Interviewer: The target is an aminoglycoside phosphotransferase domain-containing protein from Aspergillus, possibly a single domain of it: MKLRSYIVWFDDNDYIGLELAFPGGSVWKIVRKIKETKVLYTEREHELYKATSEARATFECSKVAGNGPPTALIKIHMQVPYLEAATKEPSERAKQADPEIPYLASSEAEALSILTEAKCTSSPYLIDWMHRQQIDGWVPGGYIHYIAMEMLPGVTVCYHFHRMERQERDELRDAFKKAWIECVSCGVEHGDSGSQNLIWDRERQKCYLIDFENFRCPTSKSRIWRDIQYIGWNLAEAGNDGDYDDMSTWIL

The starting design is an 87-residue minibinder: MSRFLRALPPEERRRETRKIRILFELRAARGGVEPDDPDYRTLSDPDASAEELVAAYQRVKERMRALSVQEQMALRRKGRRRRDAQE

A model of the two together, with the target as the first chain:
Amino acid sequence: MKLRSYIVWFDDNDYIGLELAFPGGSVWKIVRKIKETKVLYTEREHELYKATSEARATFECSKVAGNGPPTALIKIHMQVPYLEAATKEPSERAKQADPEIPYLASSEAEALSILTEAKCTSSPYLIDWMHRQQIDGWVPGGYIHYIAMEMLPGVTVCYHFHRMERQERDELRDAFKKAWIECVSCGVEHGDSGSQNLIWDRERQKCYLIDFENFRCPTSKSRIWRDIQYIGWNLAEAGNDGDYDDMSTWIL
Amino acid sequence: MSRFLRALPPEERRRETRKIRILFELRAARGGVEPDDPDYRTLSDPDASAEELVAAYQRVKERMRALSVQEQMALRRKGRRRRDAQE
């Protein structure tokens, strides 16, 4: 039996136009879904390991009230039922409810708070966050967590890097190095290297790091920039005869 | 690890990936627990069985459930600062 589901967990009919009121006083209206992902478990995995299935979405939102920019990105982490329960009645789906904030959501909120307090320019500004329980959702009583942040200009690097000319790739690497060093100087080392977690604004020559749920606190050694980070973040390859200590041997 | 996963048939690879994620999430519960707590020790032990990890995880979650979300986050932040201070 496959663990795939064709269910749209964040149906546009339920979410587009929804207004989200945050504890700090800002109110945001959902305009469109940017992305939806999921991690689904079986009933057995839930029973044996207490595994909690989750769907995530990122939304573009417009400001209805409060201070802040005219648009924001809101990331939602929502408990969804283990696959075998998805078509059952709400009372059956509720039996697995886990109301608590998931570790990765709390870690992301913490990282963004640190970066925002330090006035980091290479990461999203944290607008607010809130944690709730679903009332009429996929898992009544299960968690639903909201993180509102700056909507960054630019393109996601992993979708565009292969089409960039060498000059643009060089510009991006220079900007990424500056961004990485800034985040580390602010006390946050990104723990999930990869070009899917980079936003590139060529006009401003600015690279941003996103998706900080796996962050670490830097050590005296990990603060030191090393060119091998370009390989770890998919901005270079060692190639057949590459020497990891000599960037001139790499495919840039 | 990714070499091991790539060698498996697709369905088996997905199953092993989910297991790895589950164990990571169980161990992450130690972030809200003091280092001298027996549950911290269990969740940090690379040799702990899945049954031991689940039991420790559930005890930690039960203690955390009595707290507000803000209190839960404060405990996790305090634990991170302790690890940083050992630098």
């Amino acid at each position: 039996m496959k663990l795939r589901s064709y269910i749209v967990w964040f149906d546009d009919n339920d979410y587009i136009g929804l207004e989200l009121a945050f504890p700090g006083g800002s109110v945001w209206k959902i305009v469109r879904k940017i992305k939806e992902t999921k991690v689904l478990y079986t009933e057995r995995e839930h029973e044996l390991y207490k595994a909690t299935s989750e769907a995530r979405a990122t939304f573009e939102c417009s400001k209805v009230a409060g201070n802040g920019p005219p648009t924001a990105l809101i990331k939602i982490h929502m408990q969804v039922p283990y696959l075998e329960a998805a078509t059952k009645e709400p009372s059956e789906r509720a039996k697995q409810a886990d109301p608590e904030i998931p570790y990765l959501a709390s870690s992301e909120a913490e990282a963004l708070s640190i970066l925002t307090e330090a006035k980091c320019t290479s990461s999203p500004y944290l607008i607010d966050w809130m944690h709730r329980q679903q009332i009429d959702g996929w898992v009544p009583g299960g968690y639903i967590h909201y993180i509102a942040m700056e909507m960054l200009p630019g393109v996601t690097v992993c979708y565009h890097f292969h089409r960039m000319e060498r000059q643009e790739r060089d510009e991006l690497r220079d900007a990424f190095k500056k961004a990485w060093i800034e985040c580390v100087s602010c006390g946050v080392e990104h723990g999930d290297s990869g070009s899917q977690n980079l936003i590139w604004d060529r006009e401003r020559q600015k690279c941003y790091l996103i998706d900080f749920e796996n962050f670490r606190c830097p050590t005296s050694k990990s603060r030191i920039w090393r060119d091998i980070q370009y390989i770890g973040w998919n901005l270079a390859e060692a190639g057949n005869d590459g020497d990891y200590d000599d960037m001139s041997t790499w495919i840039l | 690890m990714s070499r091991f996963l790539r060698a498996l048939p697709p369905e088996e690879r997905r199953r092993e990936t989910r297991k790895i994620r589950i164990l990571f999430e169980l161990r992450a519960a130690r972030g809200g627990v003091e280092p001298d707590d027996p549950d911290y020790r269990t969740l940090s032990d690379p040799d702990a069985s899945a049954e031991e990890l689940v039991a420790a995880y559930q005890r930690v979650k039960e203690r955390m459930r009595a707290l507000s979300v803000q209190e839960q986050m404060a405990l996790r932040r305090k634990g991170r600062r302790r690890r940083d201070a050992q630098e």

Where do they meet?

Designer: Binder helices 2 and 4 lie against the target's Tyr41, Glu45 and Tyr49, and also reach Glu100 and Tyr103. Helix 5 runs from the target's Trp129 past Glu110 to Cys217. Every structure and binding effect here comes from evaluating computer models, with nothing measured. Each trial compares one swap in the binder with the reference, the best design so far.

Interviewer: Binder Ala28, in helix 2, rests against target Tyr103. I claim the A28G variant and the reference bind about equally. True or false?

Designer: False; the variant is predicted to bind worse. Glycine only grazes Tyr103, and binder Arg76 loses its hydrogen bond to the target's Ile101 backbone. Removing the methyl probably costs packing and loosens the helix.

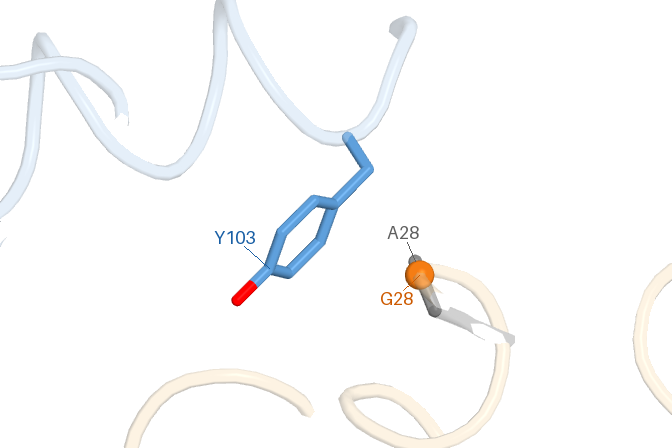
A28G beside target Tyr103, with the old side chain gray, the new one orange and target residues blue, as in all close-ups. These views use one predicted model apiece and draw its polar contacts as dashes; the text follows the consensus of the predictions, so the two can differ.

Interviewer: Binder Glu11, in helix 2, has no lasting target contact. Can you help me understand how E11D affects recognition?

Designer: Predicted recognition is essentially the same. Aspartate finds no partner either, and keeps the charge.

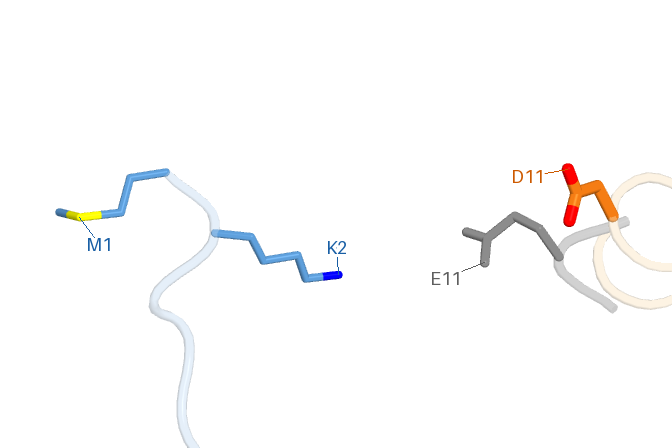
E11D with target Met1 and Lys2.

Interviewer: In helix 5, binder Arg76 leans on target Tyr103 and hydrogen-bonds to Ser106 and the Ile101 backbone. Does R76T give better affinity?

Designer: No, predicted affinity is about equal. Threonine keeps only the Tyr103 contact, but binder Arg81 gains a salt bridge to target Glu110, which may compensate.

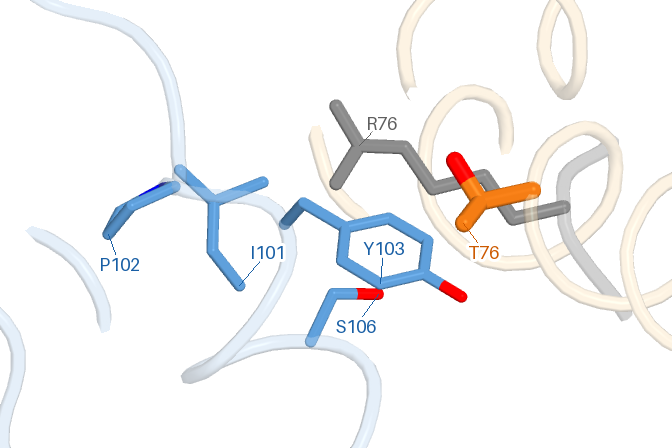
R76T with target Ile101, Pro102, Tyr103 and Ser106.

Interviewer: Glu87, at the binder's tail, has no settled partner. How does E87R affect the thermodynamic favourability of binding?

Designer: It goes up in the prediction, and this variant becomes the reference. Arginine forms a salt bridge with target Glu189, hydrogen-bonds to the Cys217 backbone, and lies against Thr219 and Arg216. Anchoring the tail apparently outweighs having Arg216's positive charge nearby.

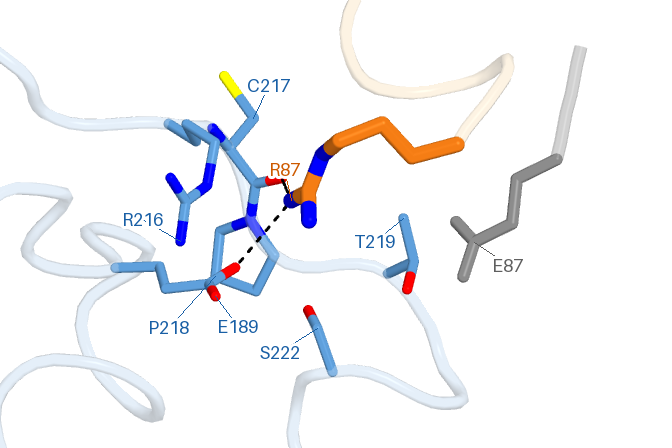
E87R, with poses overlaid, near target Glu189, Arg216, Cys217 and Thr219.

Interviewer: Binder Arg21, in helix 2, touches target Val39. True or false: R21V binds about as well as the reference?

Designer: True, as modelled. Valine merely brushes target Tyr41, while binder Tyr57 picks up target Lys50. The Val39 contact seems dispensable.

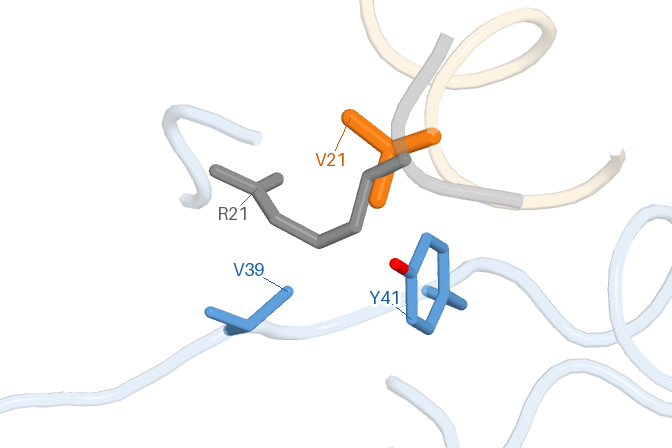
R21V with target Val39 and Tyr41.

Interviewer: Binder Arg76 still contacts target Ile101, Tyr103 and Ser106. What does R76N do to recognition?

Designer: Recognition is predicted to suffer. Asparagine keeps Tyr103 and the Ser106 hydrogen bond but misses the Ile101 backbone. Threonine lost that bond too, so the difference may be that no new salt bridge compensates here.

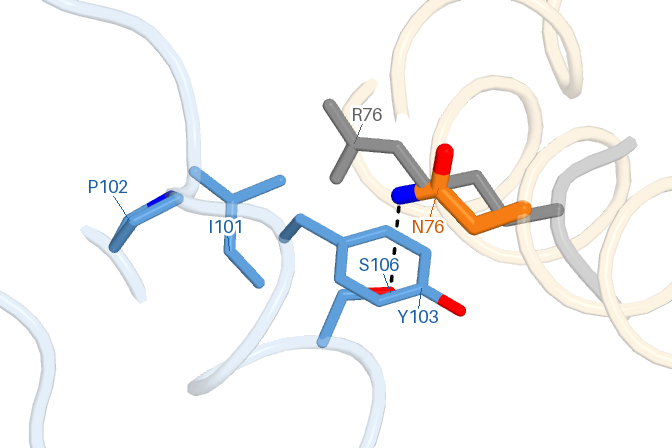
R76N with target Ile101, Pro102, Tyr103 and Ser106.

Interviewer: Binder Met73, in helix 5, nestles against target Ile101, Ser106 and Trp129. Does M73V improve affinity?

Designer: No, predicted affinity is far poorer. Valine reaches only Trp129, and distant contacts go too, including binder Arg87's bridge to target Glu189. A short, branched side chain probably cannot fill the space that flexible methionine does.

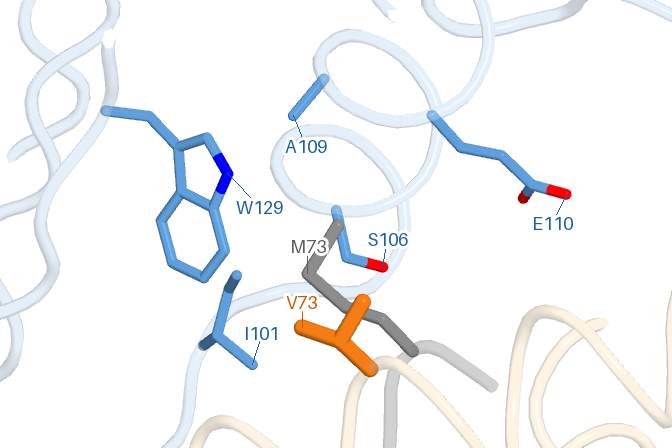
M73V with target Ile101, Ser106 and Trp129.

Interviewer: In the present reference, binder Glu11 just grazes target Met1. How does E11D affect the favourability of binding now?

Designer: It is about unchanged in the model. Aspartate holds no lasting contact, so that light touch likely contributes little.

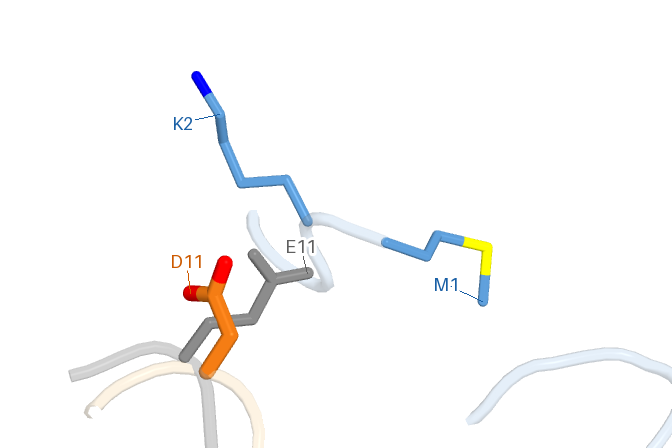
E11D with target Met1 and Lys2.

Interviewer: Binder Asp84, in helix 5, sits against target Arg216 and Cys217, hydrogen-bonding to the latter's backbone. Suppose I say D84H leaves binding about equal. True or false?

Designer: False; predicted binding is far worse. The variant has no reliable placement, so any explanation is tentative. Histidine is bulkier and lacks the negative charge that may suit Arg216's surroundings.

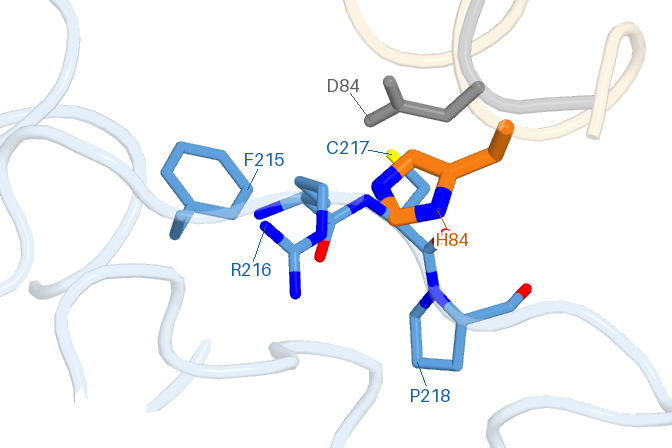
D84H, laid onto the reference pose, with target Phe215, Arg216, Cys217 and Pro218.

Interviewer: Binder Phe24, in helix 2, now touches target Leu104. Could you explain the effect of F24V on recognition?

Designer: It looks essentially the same in the prediction. Valine makes no regular contact, while binder Tyr57 meets target Lys50. The aromatic ring appears to be optional.

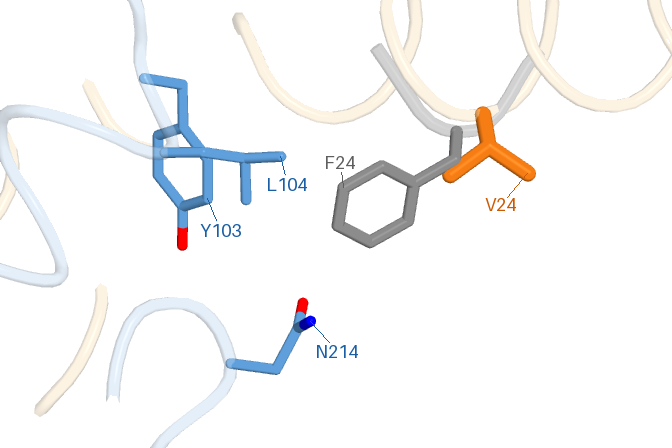
F24V with target Tyr103, Leu104 and Asn214.

Interviewer: Binder Ala50, in helix 4, lies against target Tyr49. Does A50Y beat the reference's affinity?

Designer: No, computed affinity is far poorer. The binder adopts a different pose, with its new tyrosine making no lasting target contact. There is probably no room for a ring where the methyl fitted.

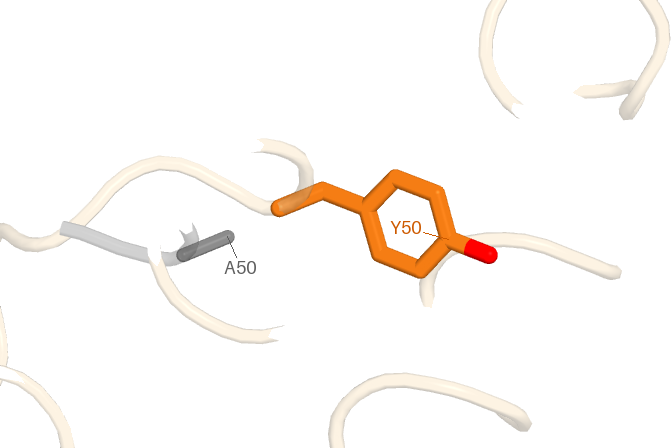
A50Y, with the old binder laid onto the variant's pose.

Interviewer: Binder Gln72, in helix 5, lightly touches target Glu100 and Ile101. What happens to the favourability of binding with Q72M?

Designer: It is predicted to fall sharply, and no trustworthy pose emerges. Perhaps a polar amide suits Glu100's neighbourhood better, but such faint contacts don't explain so large a loss.

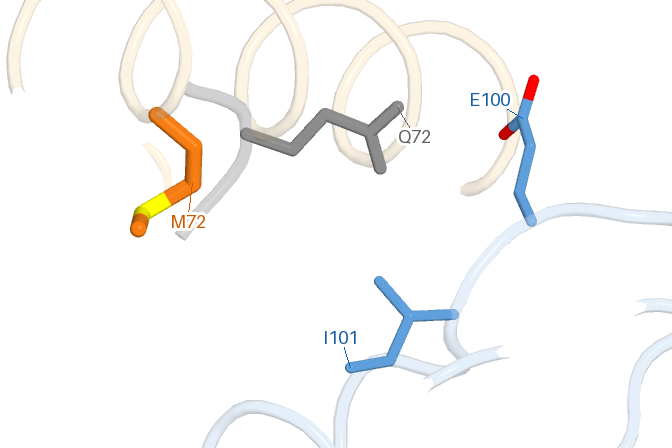
Q72M, laid onto the reference pose, with target Glu100 and Ile101.

Interviewer: Back to binder Ala28, against target Tyr103. A28I binds about as well as the reference: true or false?

Designer: False; it is expected to bind worse. The pose shifts and isoleucine finds no stable contact. Binder Leu23, Arg30 and Tyr57 gain contacts, but Arg18 loses target Leu3, Tyr41 and its salt bridge to Glu45. With glycine also worse, alanine seems to be the size that fits.

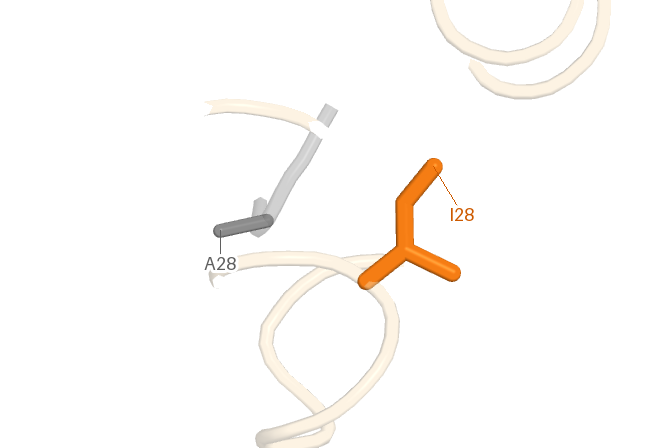
A28I, with the old binder laid onto the variant's pose.

Interviewer: Binder Met64, in helix 4, only brushes target Glu100. How should I understand the effect of M64N on recognition?

Designer: Predicted recognition improves, so this becomes the reference, carrying E87R along. Asparagine itself still only brushes Glu100, but binder Gln72 now presses against that glutamate and Arg76 forms a salt bridge with it. Binder Tyr57 gains target Lys50, while contacts with target Leu3 and Ser107 lapse. The benefit looks indirect: a smaller, polar residue may let its neighbours close around Glu100.

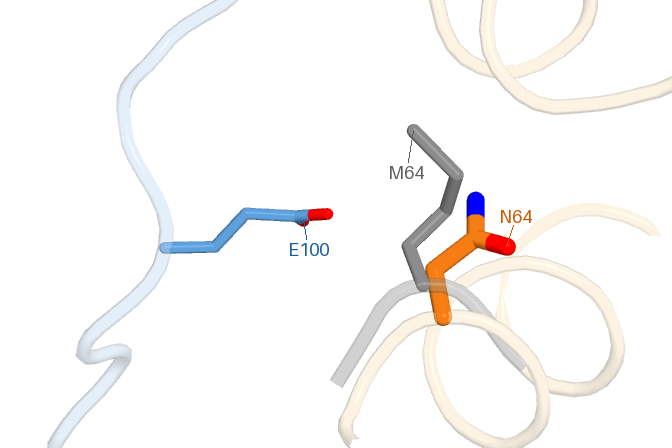
M64N with target Glu100.

Interviewer: Binder Arg77, in helix 5, rests on target Glu110. Does R77K give better affinity?

Designer: No, modelled affinity is far poorer. Lysine keeps the charge but hardly reaches Glu110. Arginine's length and broad, flat tip may matter, though one weakened contact doesn't fully explain the drop.

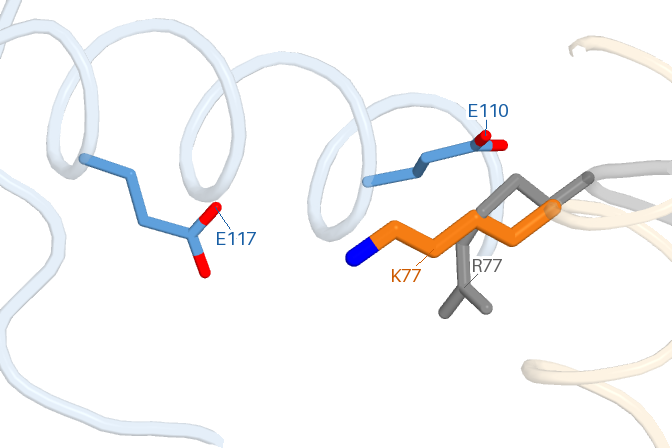
R77K with target Glu110 and Glu117.

Interviewer: Binder Arg80, also in helix 5, forms a salt bridge with target Glu110, hydrogen-bonds to Ser107 and the Phe215 backbone, and touches Phe215 and Cys217. How does R80E affect the favourability of binding?

Designer: The prediction has it going down. Glutamate retains only Cys217, and the binder's Gln72 and Arg76 both let go of target Glu100. New contacts from binder Arg21 and Phe24 don't make up for that. An acid near Glu110 probably trades attraction for repulsion.

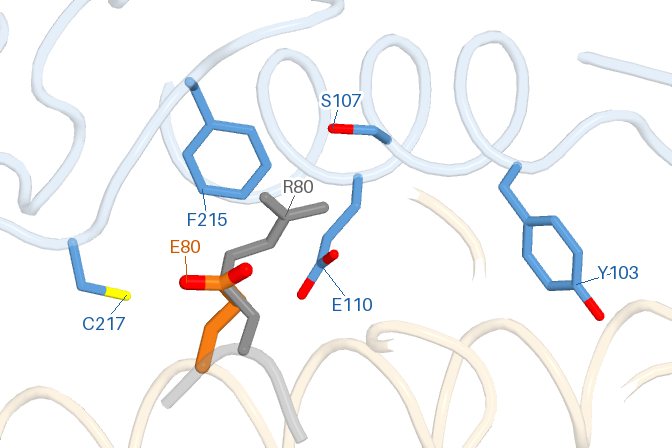
R80E with target Ser107, Glu110, Phe215 and Cys217.

Interviewer: Binder Arg76 now bridges to target Glu100 as well as contacting Ile101, Tyr103 and Ser106. My claim is that R76T binds about as well as this reference. True or false?

Designer: False; predicted binding is far worse. Threonine again keeps only Tyr103, and this time nothing compensates. Binder Val69 also loses target Ile101, and Arg80 loses Cys217 and its bond to the Phe215 backbone. A swap tolerated earlier is costly here, probably because the arginine now does more.

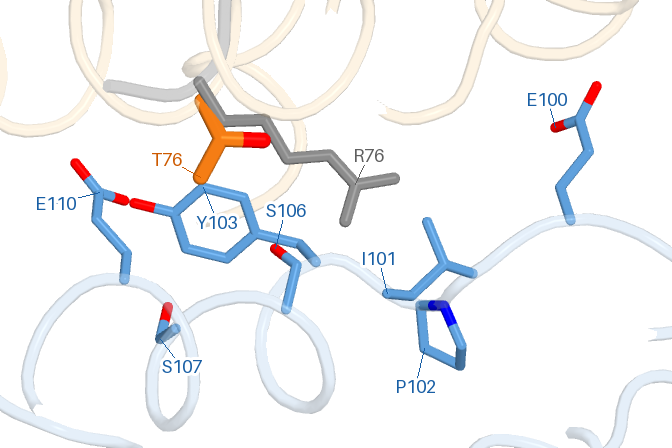
R76T with target Glu100, Ile101, Tyr103 and Ser106.

Interviewer: Which design comes out best overall?

Designer: The one carrying E87R and M64N, predicted to bind far better than the start, with a confidently modelled interface: MSRFLRALPPEERRRETRKIRILFELRAARGGVEPDDPDYRTLSDPDASAEELVAAYQRVKERNRALSVQEQMALRRKGRRRRDAQR

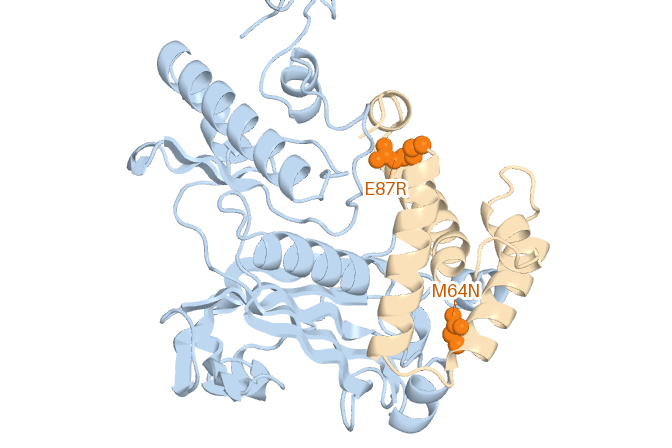
The final complex, with the target pale blue, the binder pale orange and the side chains that differ from the start as orange spheres.

Interviewer: So what does this target want from a binder?

Designer: The predictions favour arginines facing its acidic residues: binder position 76 for Glu100, 77 and 80 for Glu110, and 87 for Glu189. They favour a long, flexible methionine at 73 against target Trp129, aspartate at 84 by the target's Cys217 backbone, and polar amides at 64 and 72 near Glu100. Alanine suits binder positions 28 and 50, which meet the target's Tyr103 and Tyr49. Binder Arg18, Ile22, Lys61 and Val69 also hold contacts, though no swap tests them.

Binder positions 11, 21 and 24 tolerate the swaps tried. The predictions argue against bulk at 28, 50 or 84, glycine at 28, methionine at 72, shorter side chains at 73, 76 or 77, and negative charge at 80.